Biochemist: An aspartate on a strand, beside a hydrophobic patch, marks our site on a GAF domain-containing protein from Phyllobacteriaceae.

The target is: MQPEKIFAALGAFGTALAQGGAPDAPWTALQTLAQRIVGARLFTVMAIDLDANVASRLYTNMPDVYPVSGTKPISVTPWFEQVVLDKKMFVMNTIAEISQHFFDHELIASLGCGSCVNLPVIVKGRALGTMNMLNSEGYFTPEQLDLVQHLQVPAMAAFLAAGEAATP

The starting nanobody, numbered sequentially, is: EVQLVESGGGVVQPGGSLRLSCAASGFTISDYLMAWYRQAAGIERELIASITGEGNTNYVDSVKGRFTISRDNSENTMYLQMNSLRAEDTGLYYCARRKLFIRFRIYWGQGTLVTVSS

Modelled complex:
């Protein structure tokens, strides 16, 4: 992808985020950016609250078939250790890999997905959640993973903006 | 306007019990993550118990099994039942309202003092 296309996409994201709007506007802006730079059949945002020991899917681009959720207790798994504690991106490029970590892998496969990137959103040394992109098997090549890196700062901004919009 | 009013603090002997209340107004408590924080002298406030809108509770290890967070949605009130109190539990107890994953813009009550002494 040419640098000027990335800069234009980031500029459009900043404009959308500055306008505000509906409570999910930060998430829709982030999804639009992720689609322009990386591409995802399924895009979701998961909130993580380490103090309250819960996680929740706050946003999905497929609400009818892969809906948002209420809060659920955190389970300490190898995935959690890598993404939340070690603050490292998690990558799976086959449905077999996904099945080792996600109990809903059959639903994921039914949506045409077989690859997943979980990008941790870290601010001041704490995980606020993850931005998640899923696509067909093998989609997240080294080239695609390099493009994902451009979403780190936008994801931080979207999470912080969502926190601002959620208060009276 | 958002208000959180704590009550129920006092002086109690080690091993005793207290029940703290947090009366909320200006918002619906089940829409937020509600929490109790404790501040001992010279120490920053620490979250000790929390409850989500779905009713998921969490406790720090030092109070687990002794303290119980609960709420009454019809009274828009949160509680902290404190049993088997220890000297280390002495401090100011704050009711707090926050959103999931957000650690800024926390709304605080004024605090209620709990003193555990023989």
């Amino acid at each position: 992808m040419q640098p000027e296309k990335i800069f234009a996409a980031l500029g459009a994201f900043g404009t959308a985020l500055a306008q505000g709007g509906a409570p999910d506007a930060p998430w829709t802006a982030l999804q639009t950016l992720a689609q322009r730079i990386v591409g995802a059949r399924l895009f979701t945002v998961m909130a993580i609250d380490l103090d309250a020991n819960v996680a929740s899917r706050l946003y999905t681009n497929m609400p009818d078939v892969y809906p948002v959720s209420g809060t659920k207790p955190i389970s300490v798994t190898p995935w959690f250790e890598q993404v939340v504690l070690d603050k490292k991106m998690f990558v799976m490029n086959t449905i077999a890999e996904i099945s080792q970590h996600f109990f809903d892998h059959e639903l994921i496969a039914s949506l045409g997905c077989g690859s997943c990137v979980n990008l941790p959103v870290i601010v001041k040394g704490r995980a606020l959640g993850t931005m998640n992109m899923l696509n067909s098997e093998g989609y997240f090549t080294p080239e695609q993973l390099d493009l994902v890196q451009h979403l780190q700062v936008p994801a931080m901004a979207a999470f912080l903006a969502a926190g601002e919009a959620a208060t009276p | 306007e958002v208000q959180l009013v704590e009550s129920g603090g006092g002086v109690v002997q080690p091993g005793g019990s207290l029940r703290l209340s947090c009366a909320a107004s200006g918002f619906t408590i089940s829409d937020y993550l509600m929490a109790w924080y404790r501040q001992a002298a010279g120490i920053e406030r620490e979250l000790i118990a929390s409850i989500t809108g779905e009713g998921n509770t969490n406790y720090v290890d030092s109070v687990k099994g002794r303290f119980t967070i609960s709420r009454d949605n019809s009274e828009n009130t949160m509680y902290l039942q404190m049993n088997s109190l220890r000297a280390e539990d002495t401090g100011l107890y704050y009711c707090a309202r926050r959103k999931l994953f957000i650690r800024f813009r926390i709304y605080w009550g004024q605090g209620t003092l709990v003193t555990v002494s023989s």

Structural biologist: Every structure here is computed rather than measured, as is every verdict on whether binding rises, falls or holds.

Biochemist: What does L33M/K99I do to the binder?

Structural biologist: Leu33 in CDR1 rests against target Ala52, and Lys99 in CDR3 against target Ala166. The pair is predicted to diminish binding. No reliable pose emerges to explain why, and the starting design remains the incumbent.

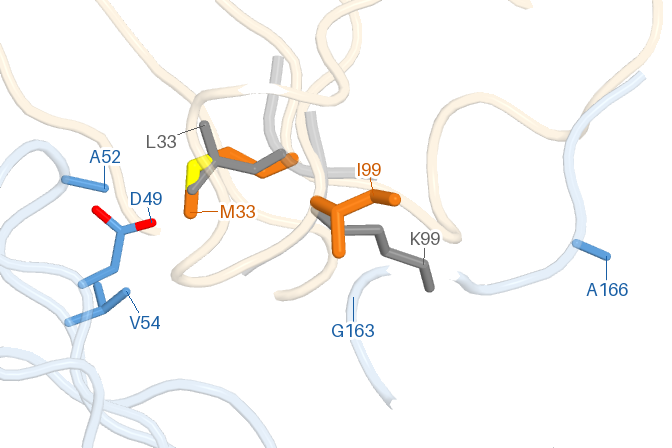
L33M/K99I near target Ala52 and Ala166, with old side chains gray, new ones orange and target residues blue. Dashes in these pictures mark polar contacts in a single prediction; some don't hold up in repeat predictions, and the text doesn't count them.

Biochemist: And F101L?

Structural biologist: Phe101 in CDR3 nestles among target Ala47, Leu58, Leu128 and Phe159, its backbone hydrogen-bonded to Asp49. Leucine is disfavored by the calculation. Its placement is uncertain, but it may fill this hydrophobic patch less well than the ring.

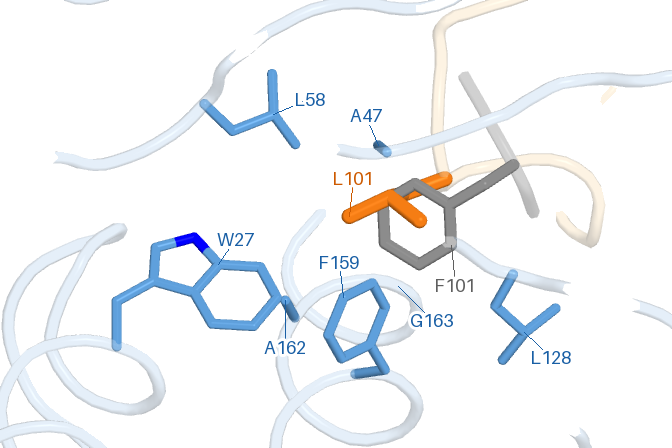
F101L with target Ala47, Leu58, Leu128 and Phe159.

Biochemist: Next door, I102V?

Structural biologist: Ile102 lies against Gly163 in a target helix. Valine is expected to enhance affinity, and this variant becomes the incumbent. That contact persists, while binder Lys99 gains a hydrogen bond to the target's Ala165 backbone and binder Phe104 reaches Glu164. A shorter side chain may let the loop settle closer.

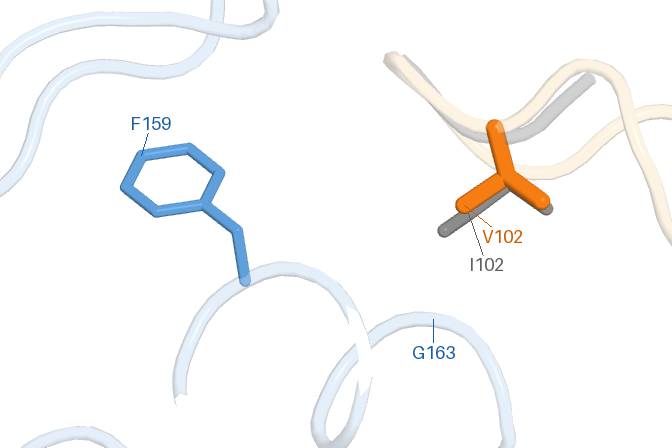
I102V beside target Phe159 and Gly163.

Biochemist: How about F101Y/R103G?

Structural biologist: Phe101 occupies its patch, while Arg103 forms a salt bridge with target Asp51 and leans on the like-charged Arg126. This variant is predicted to be very harmful. Tyrosine keeps most ring contacts and bonds to the target's Phe159 backbone, but the Asp49 bond disappears, and glycine makes no lasting contact. Either replacement could be responsible.

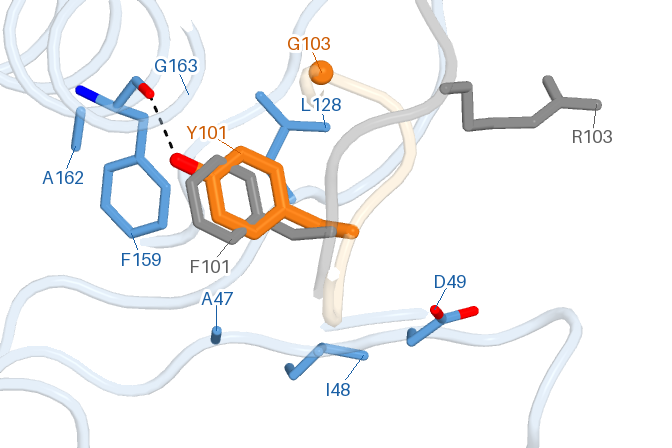
F101Y/R103G with target Asp49, Leu128 and Phe159.

Biochemist: Over in CDR1, Y32K?

Structural biologist: Tyr32 touches Pro168, the target's terminal residue. Lysine is expected to reduce affinity sharply. It finds no stable partner, and binder Leu33 and Thr52 also lose contacts, so the ring may help position the surrounding loops.

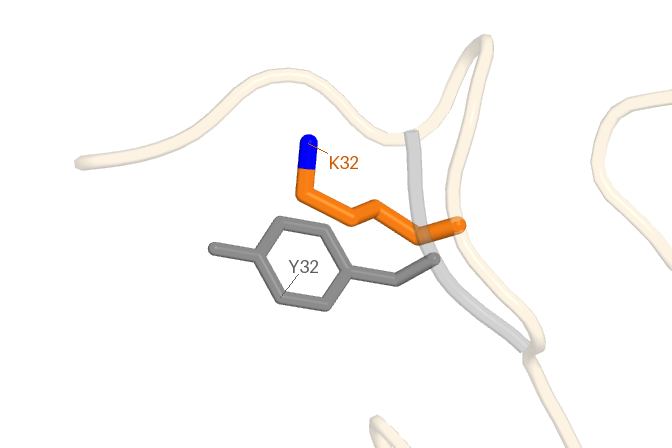
Y32K, with the old binder laid onto the new pose and no target residue close enough to draw.

Biochemist: What about R98K/R103H?

Structural biologist: Arg98 in CDR3 bridges target Asp49 and Asp51, and Arg103 also pairs with Asp51. The calculation disfavors the variant. Lysine reaches only Asp49 and histidine only target Arg126. Asp51 thus loses both salt bridges, a plausible cost.

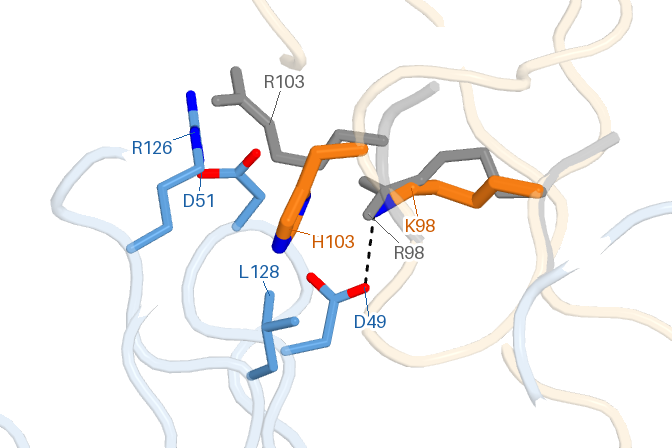
R98K/R103H with target Asp49, Asp51 and Arg126.

Biochemist: And F101I/R105N?

Structural biologist: Phe101 sits in the hydrophobic patch, and Arg105 hydrogen-bonds to the backbone of target Glu164. Together the replacements are predicted to diminish binding greatly. Without a dependable pose, the missing ring is only a suspect.

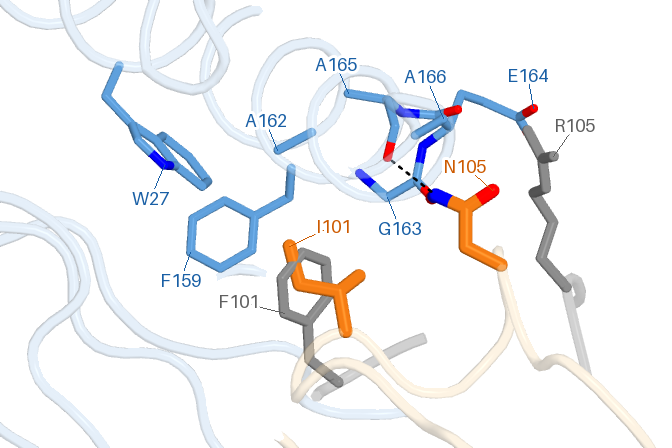
F101I/R105N near target Phe159, Gly163 and Glu164.

Biochemist: What happens with R98K/V102I?

Structural biologist: Arg98 holds both target aspartates, and Val102 meets target Gly163. This pair is predicted to be harmful. Lysine again misses Asp51, while isoleucine still touches Gly163. Isoleucine is already the less favored residue there, so lysine's share is unclear.

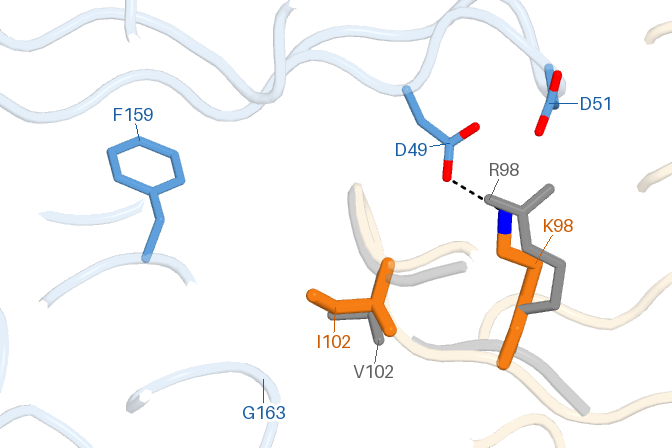
R98K/V102I with target Asp49, Asp51 and Gly163.

Biochemist: How does S50T/L100V fare?

Structural biologist: Ser50 in CDR2 only grazes target Asp51 and Ala52, while Leu100 in CDR3 contacts target Ala47, Asp49 and Thr71. The variant is predicted to boost binding greatly and becomes the incumbent. Threonine presses on Asp51, and valine keeps only Asp49. The pose shifts: CDR2 gives up contacts around target Thr71, framework Leu47 meets Asp51, and binder Phe101 now lies along target Ala47 to Asp49, Val54 to Ser56, and Leu58. This reseating may explain the gain, though neither replacement can take sole credit.

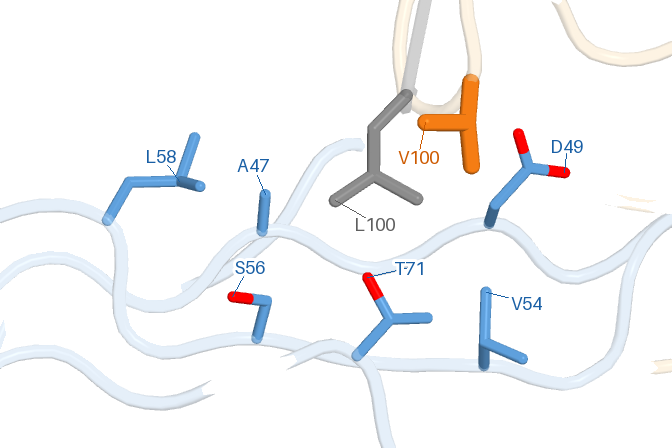
L100V with target Ala47, Asp49 and Thr71.

Biochemist: From there, R103G/F104L?

Structural biologist: Arg103 still contacts target Asp51 and Arg126, and Phe104 covers target Gly163 and Glu164. The calculation strongly disfavors this pair. Glycine holds nothing, leucine merely brushes target Leu128 and Leu160, and binder Arg105 loses its salt bridge to Glu164. Shrinking both probably loosens this end of CDR3.

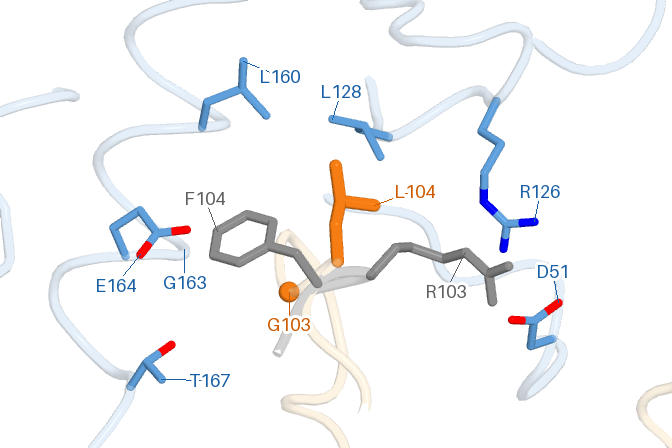
R103G/F104L with target Asp51, Arg126, Leu160 and Glu164.

Biochemist: And R103S alone?

Structural biologist: That removes the same arginine from target Asp51 and Arg126, and is expected to reduce affinity. Serine scarcely reaches Arg126, and binder Val100 and Phe101 lose packing against target Asp49. Relieving the charge repulsion apparently does not repay the lost contacts.

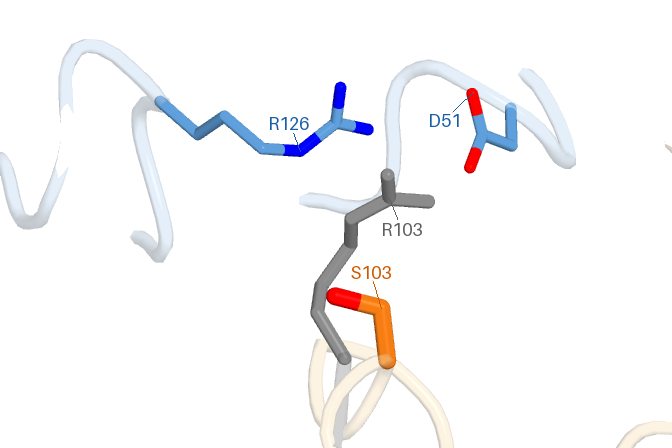
R103S beside target Asp51 and Arg126.

Biochemist: What does V100F do?

Structural biologist: Val100 touches just Asp49 on the target. Phenylalanine is disfavored by the calculation. It spreads widely over the target's strands, but binder Phe101 loses Ile48, Val54 and its packing on Asp49 there. The two rings seem to compete for one surface.

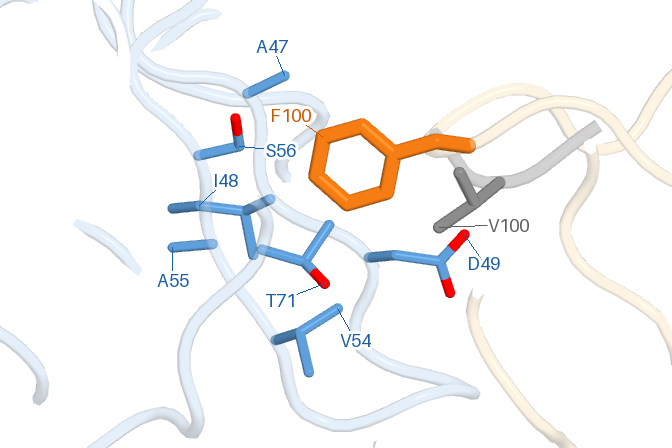
V100F with target Ile48, Asp49, Val54 and Thr71.

Biochemist: And V100N?

Structural biologist: Here the valine against target Asp49 gives way to a polar residue of similar size. That is predicted to be very harmful. The model offers no trustworthy pose, but partly burying an amide without good hydrogen-bond partners could be costly.

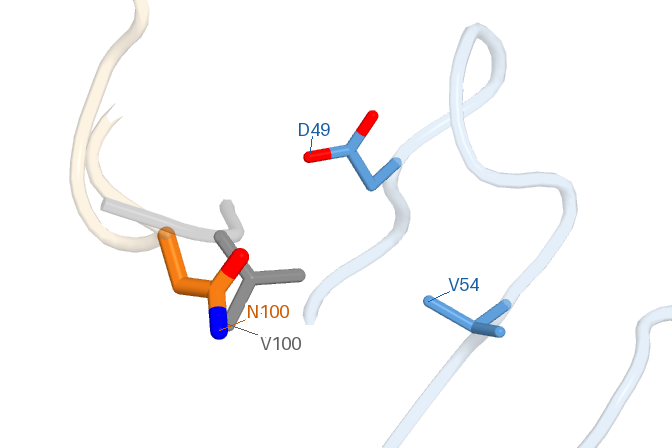
V100N laid onto the earlier design's pose, near target Asp49 and Val54.

Biochemist: How about F101G/R105Y?

Structural biologist: Phe101 spans the target's strands, while Arg105 pairs with target Glu164 and contacts Thr167. The variant is expected to reduce affinity greatly. In a shifted pose, glycine retains only the backbone bond to target Asp49. Tyrosine lies on the target helix and bonds to the Leu160 backbone, but cannot form the salt bridge. Both losses may matter.

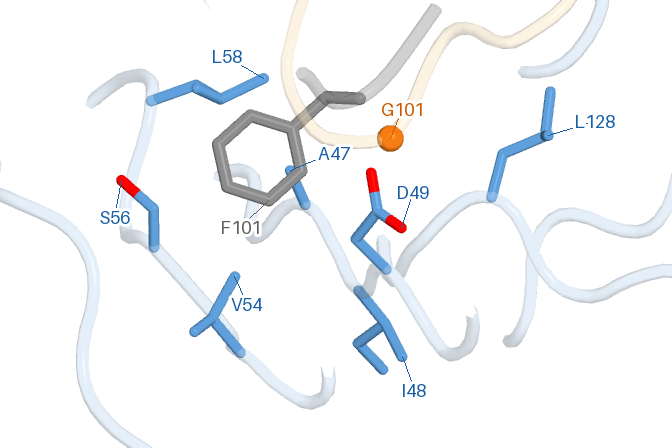
F101G with target Ala47, Asp49, Val54 and Leu58.

Biochemist: What about R103P/F104W?

Structural biologist: Arg103 meets target Asp51 and Arg126, and Phe104 meets target Gly163 and Glu164. This variant is favored by the calculation and becomes the incumbent. Proline gives up the salt bridge but fits against target Arg126 and Leu128. Tryptophan covers target Leu128, Leu160 and Gly163 and hydrogen-bonds to Glu164. Broader hydrophobic contact and a stiffer loop may both help, though their shares cannot be separated.

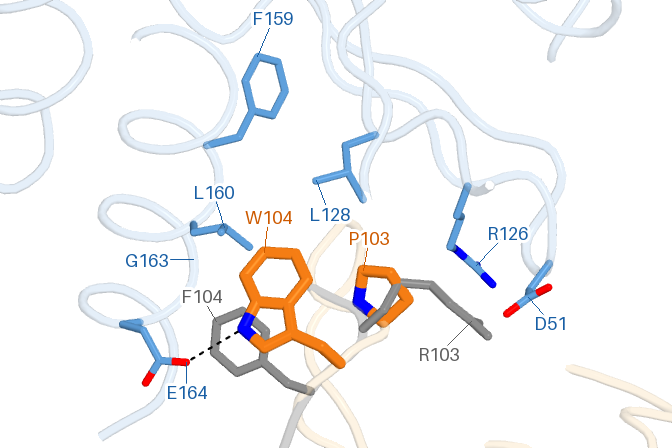
R103P/F104W with target Arg126, Leu128, Leu160 and Glu164.

Biochemist: And R98D/F101N?

Structural biologist: Arg98 bridges both target aspartates, now close to Arg126, and Phe101 covers the strands. The replacements are predicted to diminish binding severely. No pose is convincing, but an acid facing two acids and an amide replacing the ring are both plausible causes.

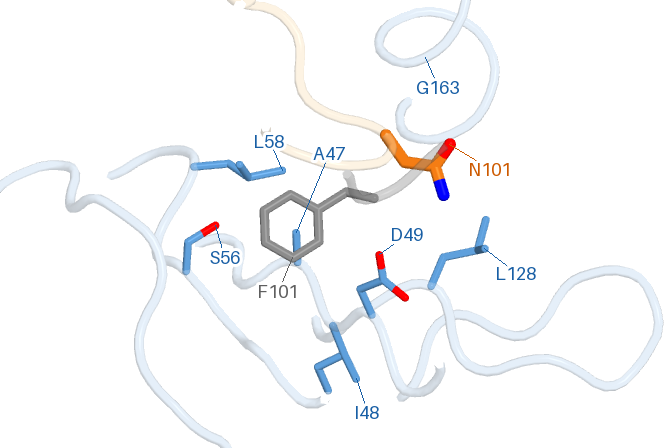
F101N with target Ala47, Ile48, Asp49 and Leu58.

Biochemist: Which design ranks highest overall?

Structural biologist: The incumbent, carrying S50T/L100V/I102V/R103P/F104W, is predicted to bind far better than the start.

Its sequence is: EVQLVESGGGVVQPGGSLRLSCAASGFTISDYLMAWYRQAAGIERELIATITGEGNTNYVDSVKGRFTISRDNSENTMYLQMNSLRAEDTGLYYCARRKVFVPWRIYWGQGTLVTVSS

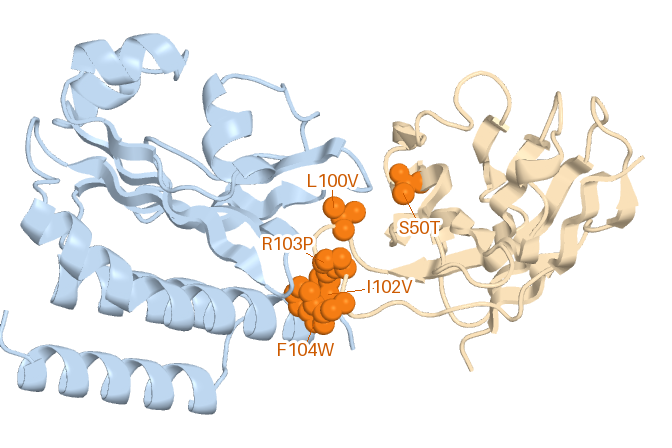
The whole final complex, target pale blue and binder pale orange, with side chains that differ from the start as orange spheres.

Biochemist: So what does this target want from a binder?

Structural biologist: The predictions favor an interface carried mainly by CDR3. Binder Phe101 covers the target's strands, and every variant replacing it is disfavored. Arg98 pairs with target Asp49 and Asp51, and Arg105 with target Glu164, although neither arginine is replaced alone. Compact valines suit positions 100 and 102. Pro103 and Trp104 are favored together against target Leu128 and the helix, and Thr50, against target Asp51, is favored alongside Val100.

In the binder, the calculations argue against lysine in place of Tyr32, a competing ring or a polar amide at 100, and side chains at 103 that offer neither packing nor a salt bridge.